User: The target is aldose 1-epimerase from Bacteroidales.

Target sequence: MDNVLIGYDSLAGYLEDSYYMGATIGRFANRIADASFTIDRKTFHLEANDGNNTNHGGFSGFHNKVWQWEELPDGIRFSLYSPDGEGGFPGNIRVITDYRFNEDNELSVRHYAETDCATYINMTNHAYFNLCGKGKKITEHRLHIPADRILDTTPAFIPTGKRMNVKNTPFDFTSLKPIGTDLYADHEQLLWNKGYNHCYILKDEISVEMLEAASLYEPVTGRNMTVMTDLPAVLLYTAGYYERPDTAVCLETQFYPDTPSHSDFPSCLVLPEKAYEHCTLFHFQVQKEE

Starting minibinder: MSRKEEFLEDLYDYIEEKEDRRDRGHYFHPNPFFNMFLNLVMDFIENGGDDPEDREELMREIKEGIKEYQEEAEEEYDERRRRRRRR

Predicted complex (target, then binder):
């Protein structure tokens, strides 16, 4: 049954997957430049699994781990221990990801982690959405992202540190529009990314406020998905590097890519005295147009 | 070593560390779970999304689904163990 996500028909597919299909991403979502970062003048070297850079936690990322799970009254709790030095990251961390479905018909995803020393944590879920069914293009899905800026990036997908205003560009989803409207535009950021693969800025500072990250509407089925998060960014990825390009869209709520390299980005440095804890809500509705 | 082989080795190591099968608990790869969870939720919503008995059944289906995925992983582990012993 392929209602709103693409995926594999069996566990074997997920074990052989190379696309992070539905993965819980950690310790660090998206790229860290030069597979390294510094904390208190000590440099830590990560796994370079994407050229010279680290992507999605490296070869030792959470996407390949065996997690413990337990039932909750309204969902499932996944737990993981990640030892000091795993993937080159400092600190022993205890990780919890909760999936809950509440009385308001919202699916919540909560990422929690405790560390015994300073480290970087940036977790997300890498779900591949298709509200009209597996194999079909997502170009007629209508998308709204209430963000007026994205991060500028290099051809290696590393933030330059500059923010780009989306107005009068293909990246403007501040008004609801079909994803396909400007997907194939002659813009260098679209060309080297093979479509959308871009960090939309929701916040310039850390806060506990839950904000709308995106709304995705598919007009044939009438399916609508609204994403709310307390995280400062959402990555829009139209699956240009997937085996069937443009047949899925990812909306990955997270901290900015490459945050350890940019002191003016909202920090995801985690200290022993304060746990990492962030939440994303998915609200599904059916709204037929006449 | 393939990602499947790495996953099964980790599961195998965990199972061997437990002395009682009842103490092994619940272990799984969470990647397929979000897909299964959300697809079941969408079916519930498309069928009205407001019947408490249907919500209880939804929770039961979600929990049974993750158990079925874990059983699949354990069957692959057992089959791999038998092949190593024959060789």
């Amino acid at each position: 049954m392929d209602n709103v996500l693409i995926g594999y028909d069996s566990l074997a597919g997920y074990l052989e997957d190379s696309y992070y299909m539905g993965a819980t991403i950690g310790r660090f979502a998206n790229r860290i430049a030069d597979a390294s970062f510094t904390i208190d003048r000590k440099t830590f070297h990560l796994e370079a699994n994407d050229g010279n850079n680290t992507n999605h936690g490296g070869f030792s990322g959470f996407h390949n781990k065996v997690w413990q799970w337990e039932e909750l009254p309204d969902g499932i709790r996944f737990s993981l221990y990640s030892p000091d030095g795993e993937g080159g990251f400092p600190g022993n961390i205890r990780v919890i990801t909760d999936y809950r479905f509440n009385e308001d018909n919202e699916l919540s995803v909560r990422h929690y982690a405790e560390t015994d020393c300073a480290t970087y944590i940036n977790m997300t879920n890498h779900a591949y959405f298709n509200l009209c069914g597996k194999g079909k293009k997502i170009t007629e899905h209508r998308l709204h992202i209430p963000a007026d800026r994205i991060l500028d990036t290099t051809p290696a997908f590393i933030p330059t540190g500059k923010r780009m205003n989306v107005k009068n560009t293909p990246f403007d989803f501040t008004s609801l529009k079909p994803i396909g409207t400007d997907l194939y535009a002659d813009h260098e950021q679209l060309l080297w990314n093979k479509g959308y693969n871009h960090c939309y800025i929701l916040k310039d500072e850390i806060s506990v406020e839950m904000l709308e990250a995106a709304s995705l509407y598919e007009p044939v089925t009438g399916r609508n998905m609204t994403v709310m998060t307390d995280l400062p960014a959402v990555l829009l990825y139209t699956a240009g590097y997937y085996e069937r390009p443009d047949t899925a869209v990812c909306l990955e709520t997270q901290f900015y890519p490459d945050t350890p390299s940019h002191s003016d980005f909202p920090s995801c440095l985690v200290l022993p005295e304060k746990a990492y804890e962030h939440c994303t809500l998915f609200h599904f509705q059916v709204q037929k147009e006449e | 070593m393939s990602r499947k082989e790495e996953f099964l080795e980790d599961l195998y190591d965990y199972i061997e560390e437990k002395e009682d099968r009842r103490d092994r608990g619940h272990y799984f790869h969470p990647n397929p779970f979000f897909n299964m969870f959300l697809n079941l939720v969408m079916d519930f919503i498309e069928n009205g999304g407001d019947d408490p008995e249907d919500r209880e059944e939804l929770m039961r289906e979600i929990k049974e689904g993750i158990k079925e995925y874990q059983e699949e992983a354990e069957e692959e582990y057992d089959e791999r163990r038998r092949r190593r012993r024959r060789r």

Expert: All the structures and binding effects discussed here are predicted by computation, not measured.

User: Is the design with binder mutations R3E+F33R a gain or a loss for binding?

Expert: A large predicted loss, so the starting design remains the incumbent. Binder F33, in helix 2, rests against target I76, F78 and Y99; arginine leaves that hydrophobic patch for target Y14. In helix 1, E3 loses the contacts R3 makes with target D17 and N64. The cost of burying a charge at position 33 is a likely cause, though the two mutations are not separated.

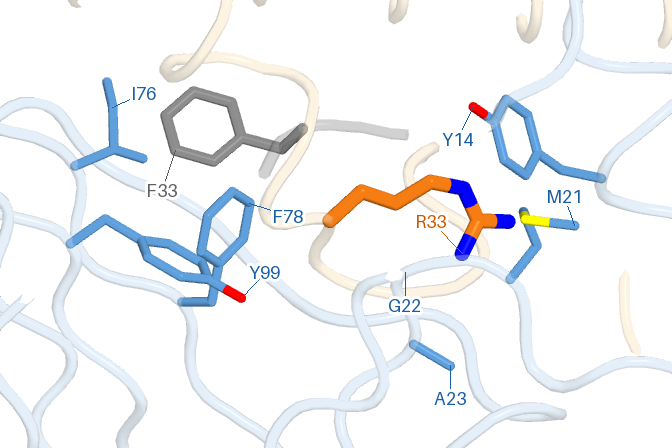
F33R near target Y14, I76, F78 and Y99, with the old side chain gray, the new one orange and target residues blue. Each close-up shows one of several predicted models, with close polar atoms joined by dashes; the text counts only contacts that most of the models share.

User: Does F34L+K63N strengthen or weaken the complex?

Expert: It is predicted to weaken it. Binder F34, in helix 2, fills a pocket that includes target L5, Y99, L107, V109 and F129, whereas leucine reaches only L5 and Y99. In helix 3, N63 trades a hydrogen bond to the target's L72 backbone for one to E71. An underfilled pocket seems the likelier problem, but either mutation may contribute.

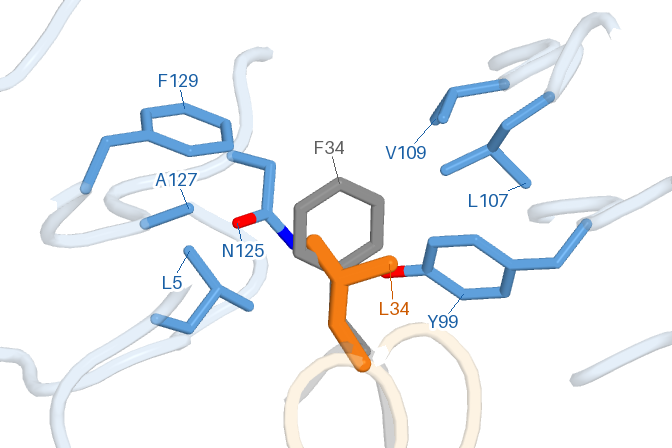
F34L with target L5, Y99, L107, V109 and F129.

User: Characterise the binding outcome of L38F.

Expert: Predicted binding is essentially unchanged, and the incumbent stays. This helix 2 position keeps target V4, L5, L107, F129 and F284, and the ring adds M225 and F282. Binder F34 meanwhile loses target L107, so the extra bulk may redistribute packing more than improve it.

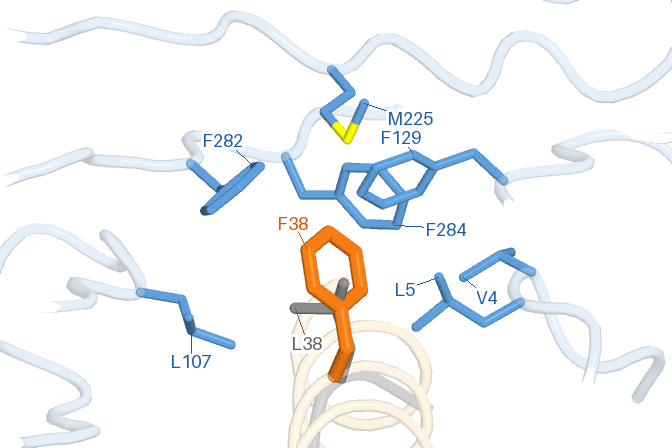
L38F among target V4, L5, L107, M225, F282 and F284.

User: For N35V, in which direction does binding move?

Expert: In neither, by prediction. Binder N35, in helix 2, hydrogen-bonds to target Y14 and the I6 backbone. Valine gives up those bonds but lies against target L5 and Y14, while binder N31 and N39 find new hydrogen bonds to the target backbone. These gains may offset the loss.

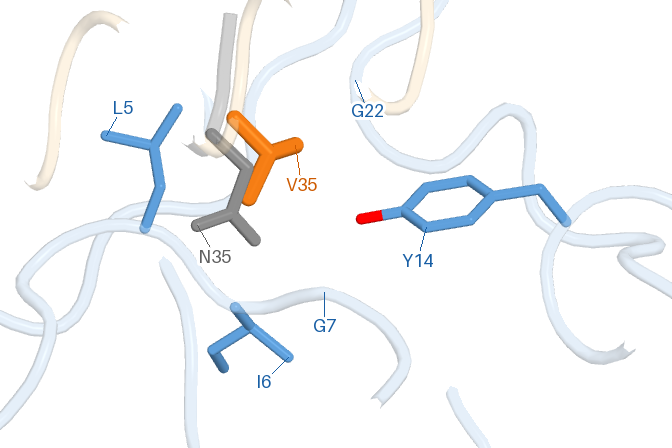
N35V beside target L5, I6 and Y14.

User: Does the Y69F design bind more tightly than the incumbent?

Expert: No, computed binding is about the same. Binder Y69, in helix 3, touches target L11, while phenylalanine has no lasting contact with the target. That suggests this contact contributes little.

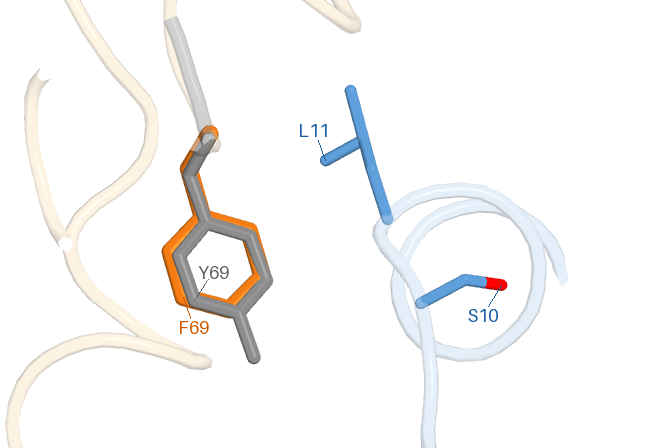
Y69F near target S10 and L11.

User: Is R3T a gain or a loss?

Expert: Seemingly neither; the prediction is a wash. The shorter threonine loses arginine's hydrogen bond to the target's D17 backbone but still touches target N64. Neither that bond nor a positive charge appears necessary at this spot in helix 1.

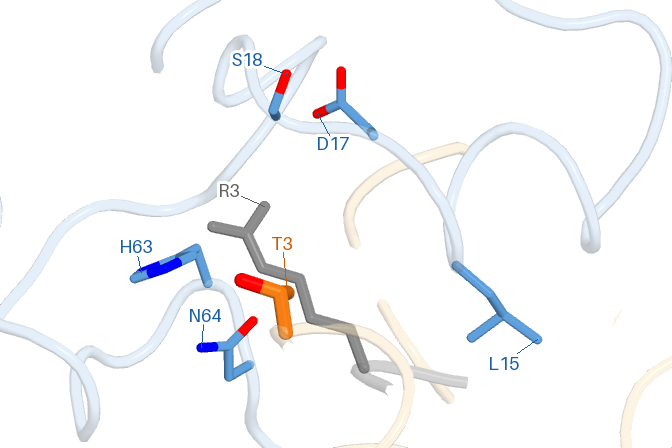
R3T with target D17 and N64.

User: Does H29I+V41E strengthen or weaken the complex?

Expert: It weakens the modelled complex. Binder H29, in the loop before helix 2, hydrogen-bonds to the backbone of target H63 and K65; isoleucine cannot, and contacts target L11 instead. In helix 2, V41 lies against target F101, and glutamate puts a charge beside both F101 and F284. Lost loop bonds or a carboxylate in nonpolar surroundings could each be responsible.

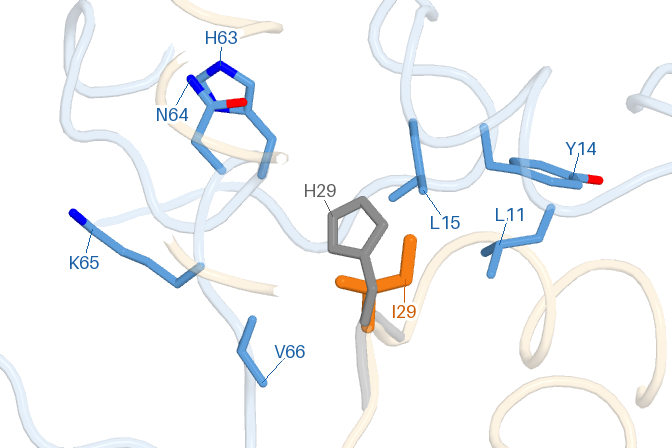
H29I with target L11, H63, N64 and K65.

User: How would you characterise the outcome of R3Y?

Expert: Essentially unchanged binding is expected. Tyrosine spreads across target D17, S18, H63 and N64, and hydrogen-bonds to the backbone of S18 instead of D17. The broader contact brings no clear benefit, so binder position 3 looks tolerant of quite different sizes.

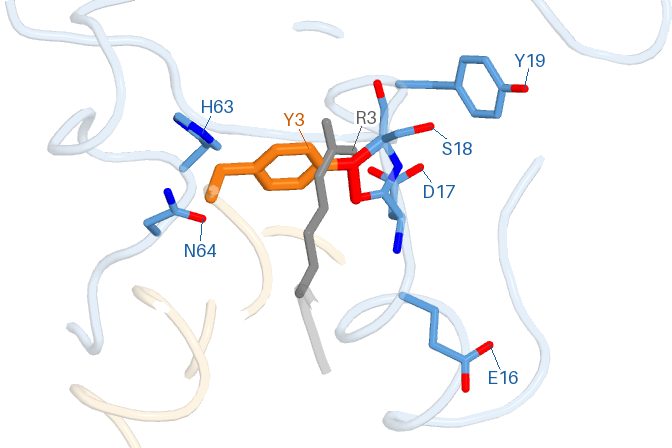
R3Y near target D17, S18, H63 and N64, with the old binder laid onto the new pose.

User: Indicate the direction of any change in binding for R55Q.

Expert: Downward: predicted binding deteriorates. Binder R55, in helix 3, lies along target E103, forms a salt bridge with it and hydrogen-bonds to target N105. Glutamine still contacts target F101 and N102 but loses E103 and N105, so its shorter reach is a plausible cause.

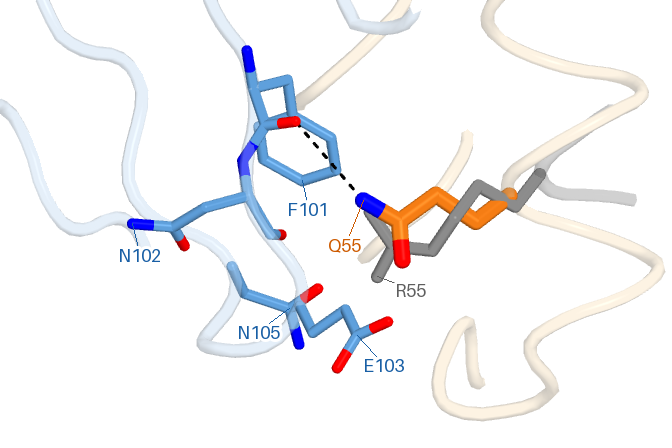
R55Q with target F101, N102, E103 and N105.

User: Does F37Y bind more tightly than the incumbent?

Expert: No, binding is predicted to be weaker. Binder F37, in helix 2, nestles among target Y99, R100, F101 and L107. Tyrosine gains a hydrogen bond to the F101 backbone but loses the packing against R100 and F101, and binder M59 also loses target F101. Accommodating the hydroxyl probably costs more than its bond returns.

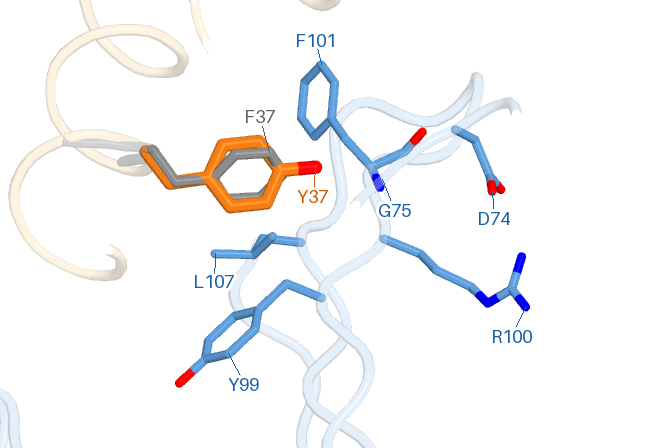
F37Y among target Y99, R100, F101 and L107.

User: In your view, is P30A a gain or a loss?

Expert: Neither, according to the prediction. At the start of binder helix 2, alanine touches target W67 and F78 just as proline does. Neighbouring contacts shift, but the proline ring itself seems dispensable.

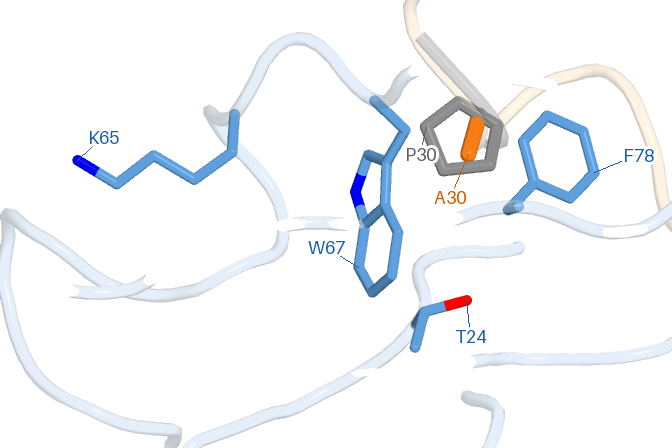
P30A beside target W67 and F78.

User: Does Y27F+L40E strengthen or weaken the complex?

Expert: It is computed to do neither. At binder loop position 27, phenylalanine keeps target V66, loses Q68 and hydrogen-bonds through its backbone to target W69. Position 40, in helix 2, has no persistent target contact as leucine or glutamate, which may be why a charge is tolerated there.

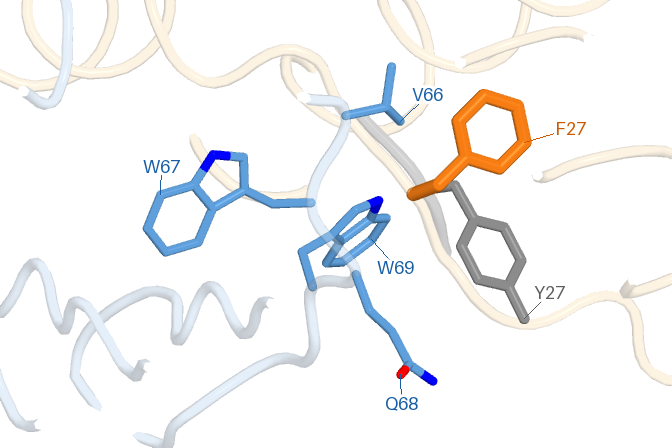
Y27F along target V66, Q68 and W69.

User: Characterise the binding outcome of K4R+I45Y.

Expert: Impaired binding is predicted. In helix 1, R4 keeps lysine's contacts and adds a salt bridge to target E16. In helix 2, Y45 keeps target N105 and F284, adding F101 and a hydrogen bond to the N105 backbone. However, the backbone of binder G49 loses its bond to target N105. The larger ring may crowd that corner, but the contacts do not clearly explain the decline.

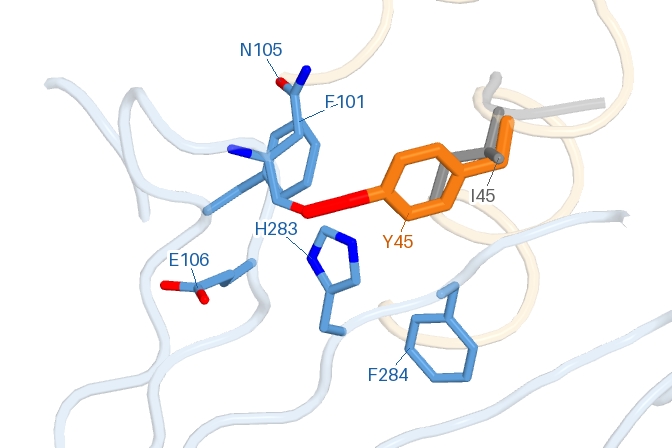
I45Y with target F101, N105 and F284.

User: For F28V, which way does binding move?

Expert: Upward: predicted binding improves, and this design becomes the incumbent. In the binder loop, valine preserves phenylalanine's backbone-to-backbone hydrogen bond with target W67 and its packing against W69 and F78. Elsewhere, binder F37 gains target G75, and binder K63 bonds to the target's P73 backbone. A smaller, beta-branched residue may suit an extended backbone beside the target strand, though that is an inference, since its own partners are unchanged.

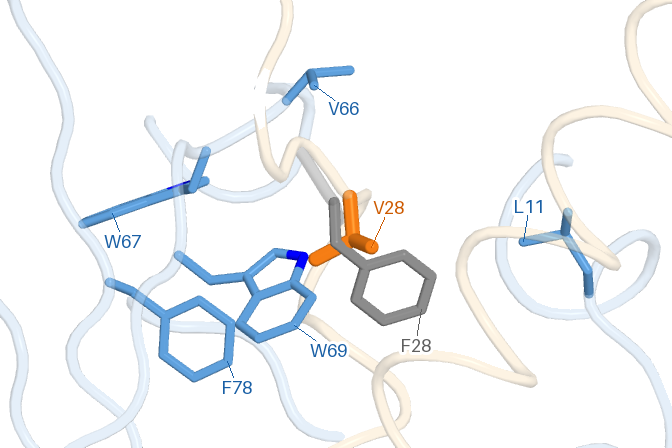
F28V with target W67, W69 and F78.

User: Does adding F7Y+N31A give tighter binding than this new incumbent?

Expert: Yes, tighter binding is predicted, and both mutations are carried forward with F28V. Binder position 7, in helix 1, only grazes the target with either ring. In helix 2, A31 keeps target Y14 and G22 but gives up asparagine's contact with A23 and its hydrogen bond to the H63 backbone. Binder Y77 and R80 gain target L11 and L15, respectively. Removing a confined polar group may let the binder settle differently, but neither mutation can be credited alone.

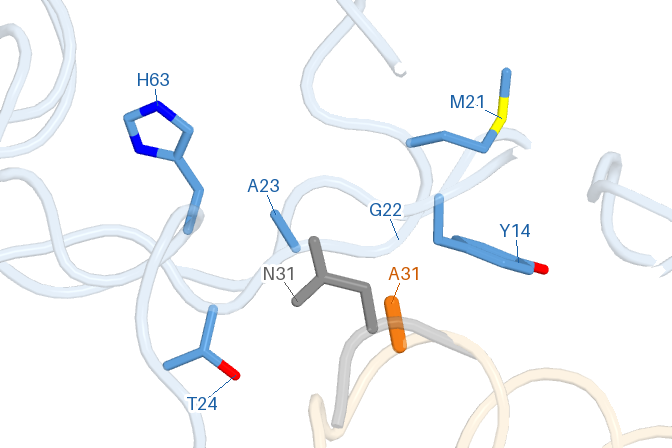
N31A near target Y14, G22, A23 and H63.

User: Is R55Y a gain or a loss on that background?

Expert: Seemingly a wash in predicted binding, so R55 stays. Tyrosine gives up the salt bridge but still lies against target E103, adding packing with F101 and N102 and a bond to the F101 backbone. Set beside R55Q, this suggests that reaching E103 matters more than charge alone, although the backgrounds differ.

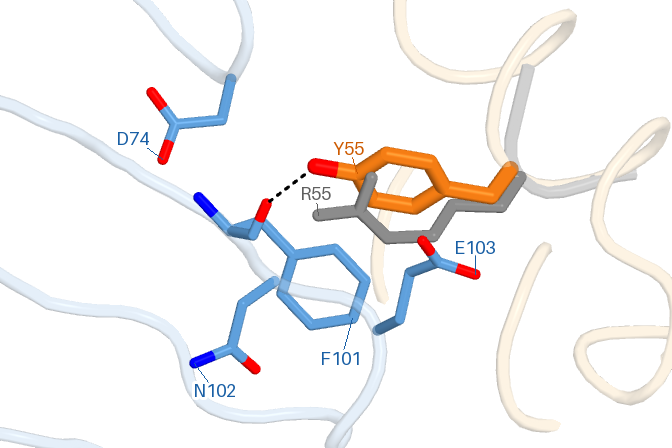
R55Y with target F101, N102 and E103.

User: Does M42F+E76R strengthen or weaken the complex?

Expert: It is expected to weaken it. In helix 2, F42 meets the same target residues as methionine: V4, R223 and F284. In helix 3, position 76 shifts from target L11 to L15. Binder F34, L38 and G49 lose target L5, V4 and N105, respectively. The rigid ring may disturb nearby packing, but the charge reversal could also contribute.

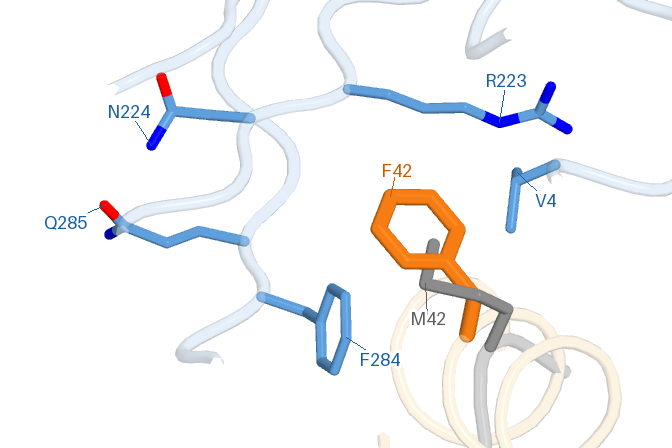
M42F beside target V4, R223 and F284.

User: Which design is best overall, and what does this target want from a binder?

Expert: The best is F7Y+F28V+N31A, which has a confidently modelled interface and is predicted to bind better than the start.

Final sequence: MSRKEEYLEDLYDYIEEKEDRRDRGHYVHPAPFFNMFLNLVMDFIENGGDDPEDREELMREIKEGIKEYQEEAEEEYDERRRRRRRR

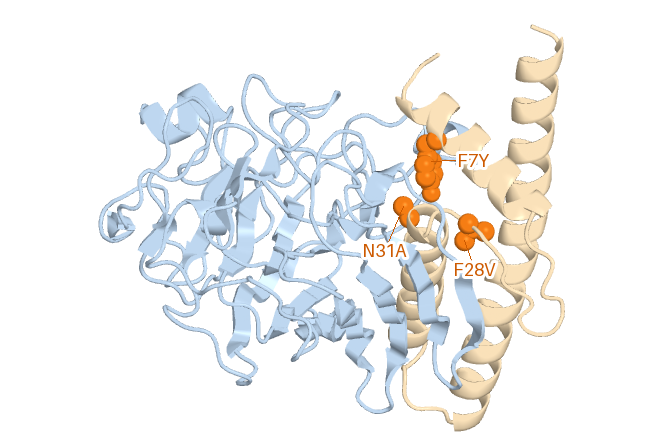
The whole final complex, with the target pale blue, the binder pale orange and the side chains of F7Y+F28V+N31A as orange spheres.

The predictions favor a hydrophobic face on binder helix 2. F33 covers target I76, F78 and Y99, F34 and F37 pack around target Y99 and L107, and binder L38, V41, M42 and I45 extend that surface toward target V4, F101 and F284. Position 38 accepts leucine or phenylalanine.

In the preceding loop, they favor valine at binder position 28, with its backbone paired to target W67. Alanine at 31 is favored together with tyrosine at 7. Position 55 appears to need a side chain that reaches target E103, as arginine and tyrosine do. Binder positions 3, 27, 30, 35, 40 and 69 accept some substitutions without clear gain.

The predictions argue against a hydroxyl on binder F37 and glutamine at 55. Less certainly, because the mutations come in pairs, they disfavor charge at 33 or 41, a smaller residue at 34, isoleucine at 29 and aromatic rings at 42 or 45. Overall, they favor preserving the fit of the hydrophobic face over simply adding bulk or contacts.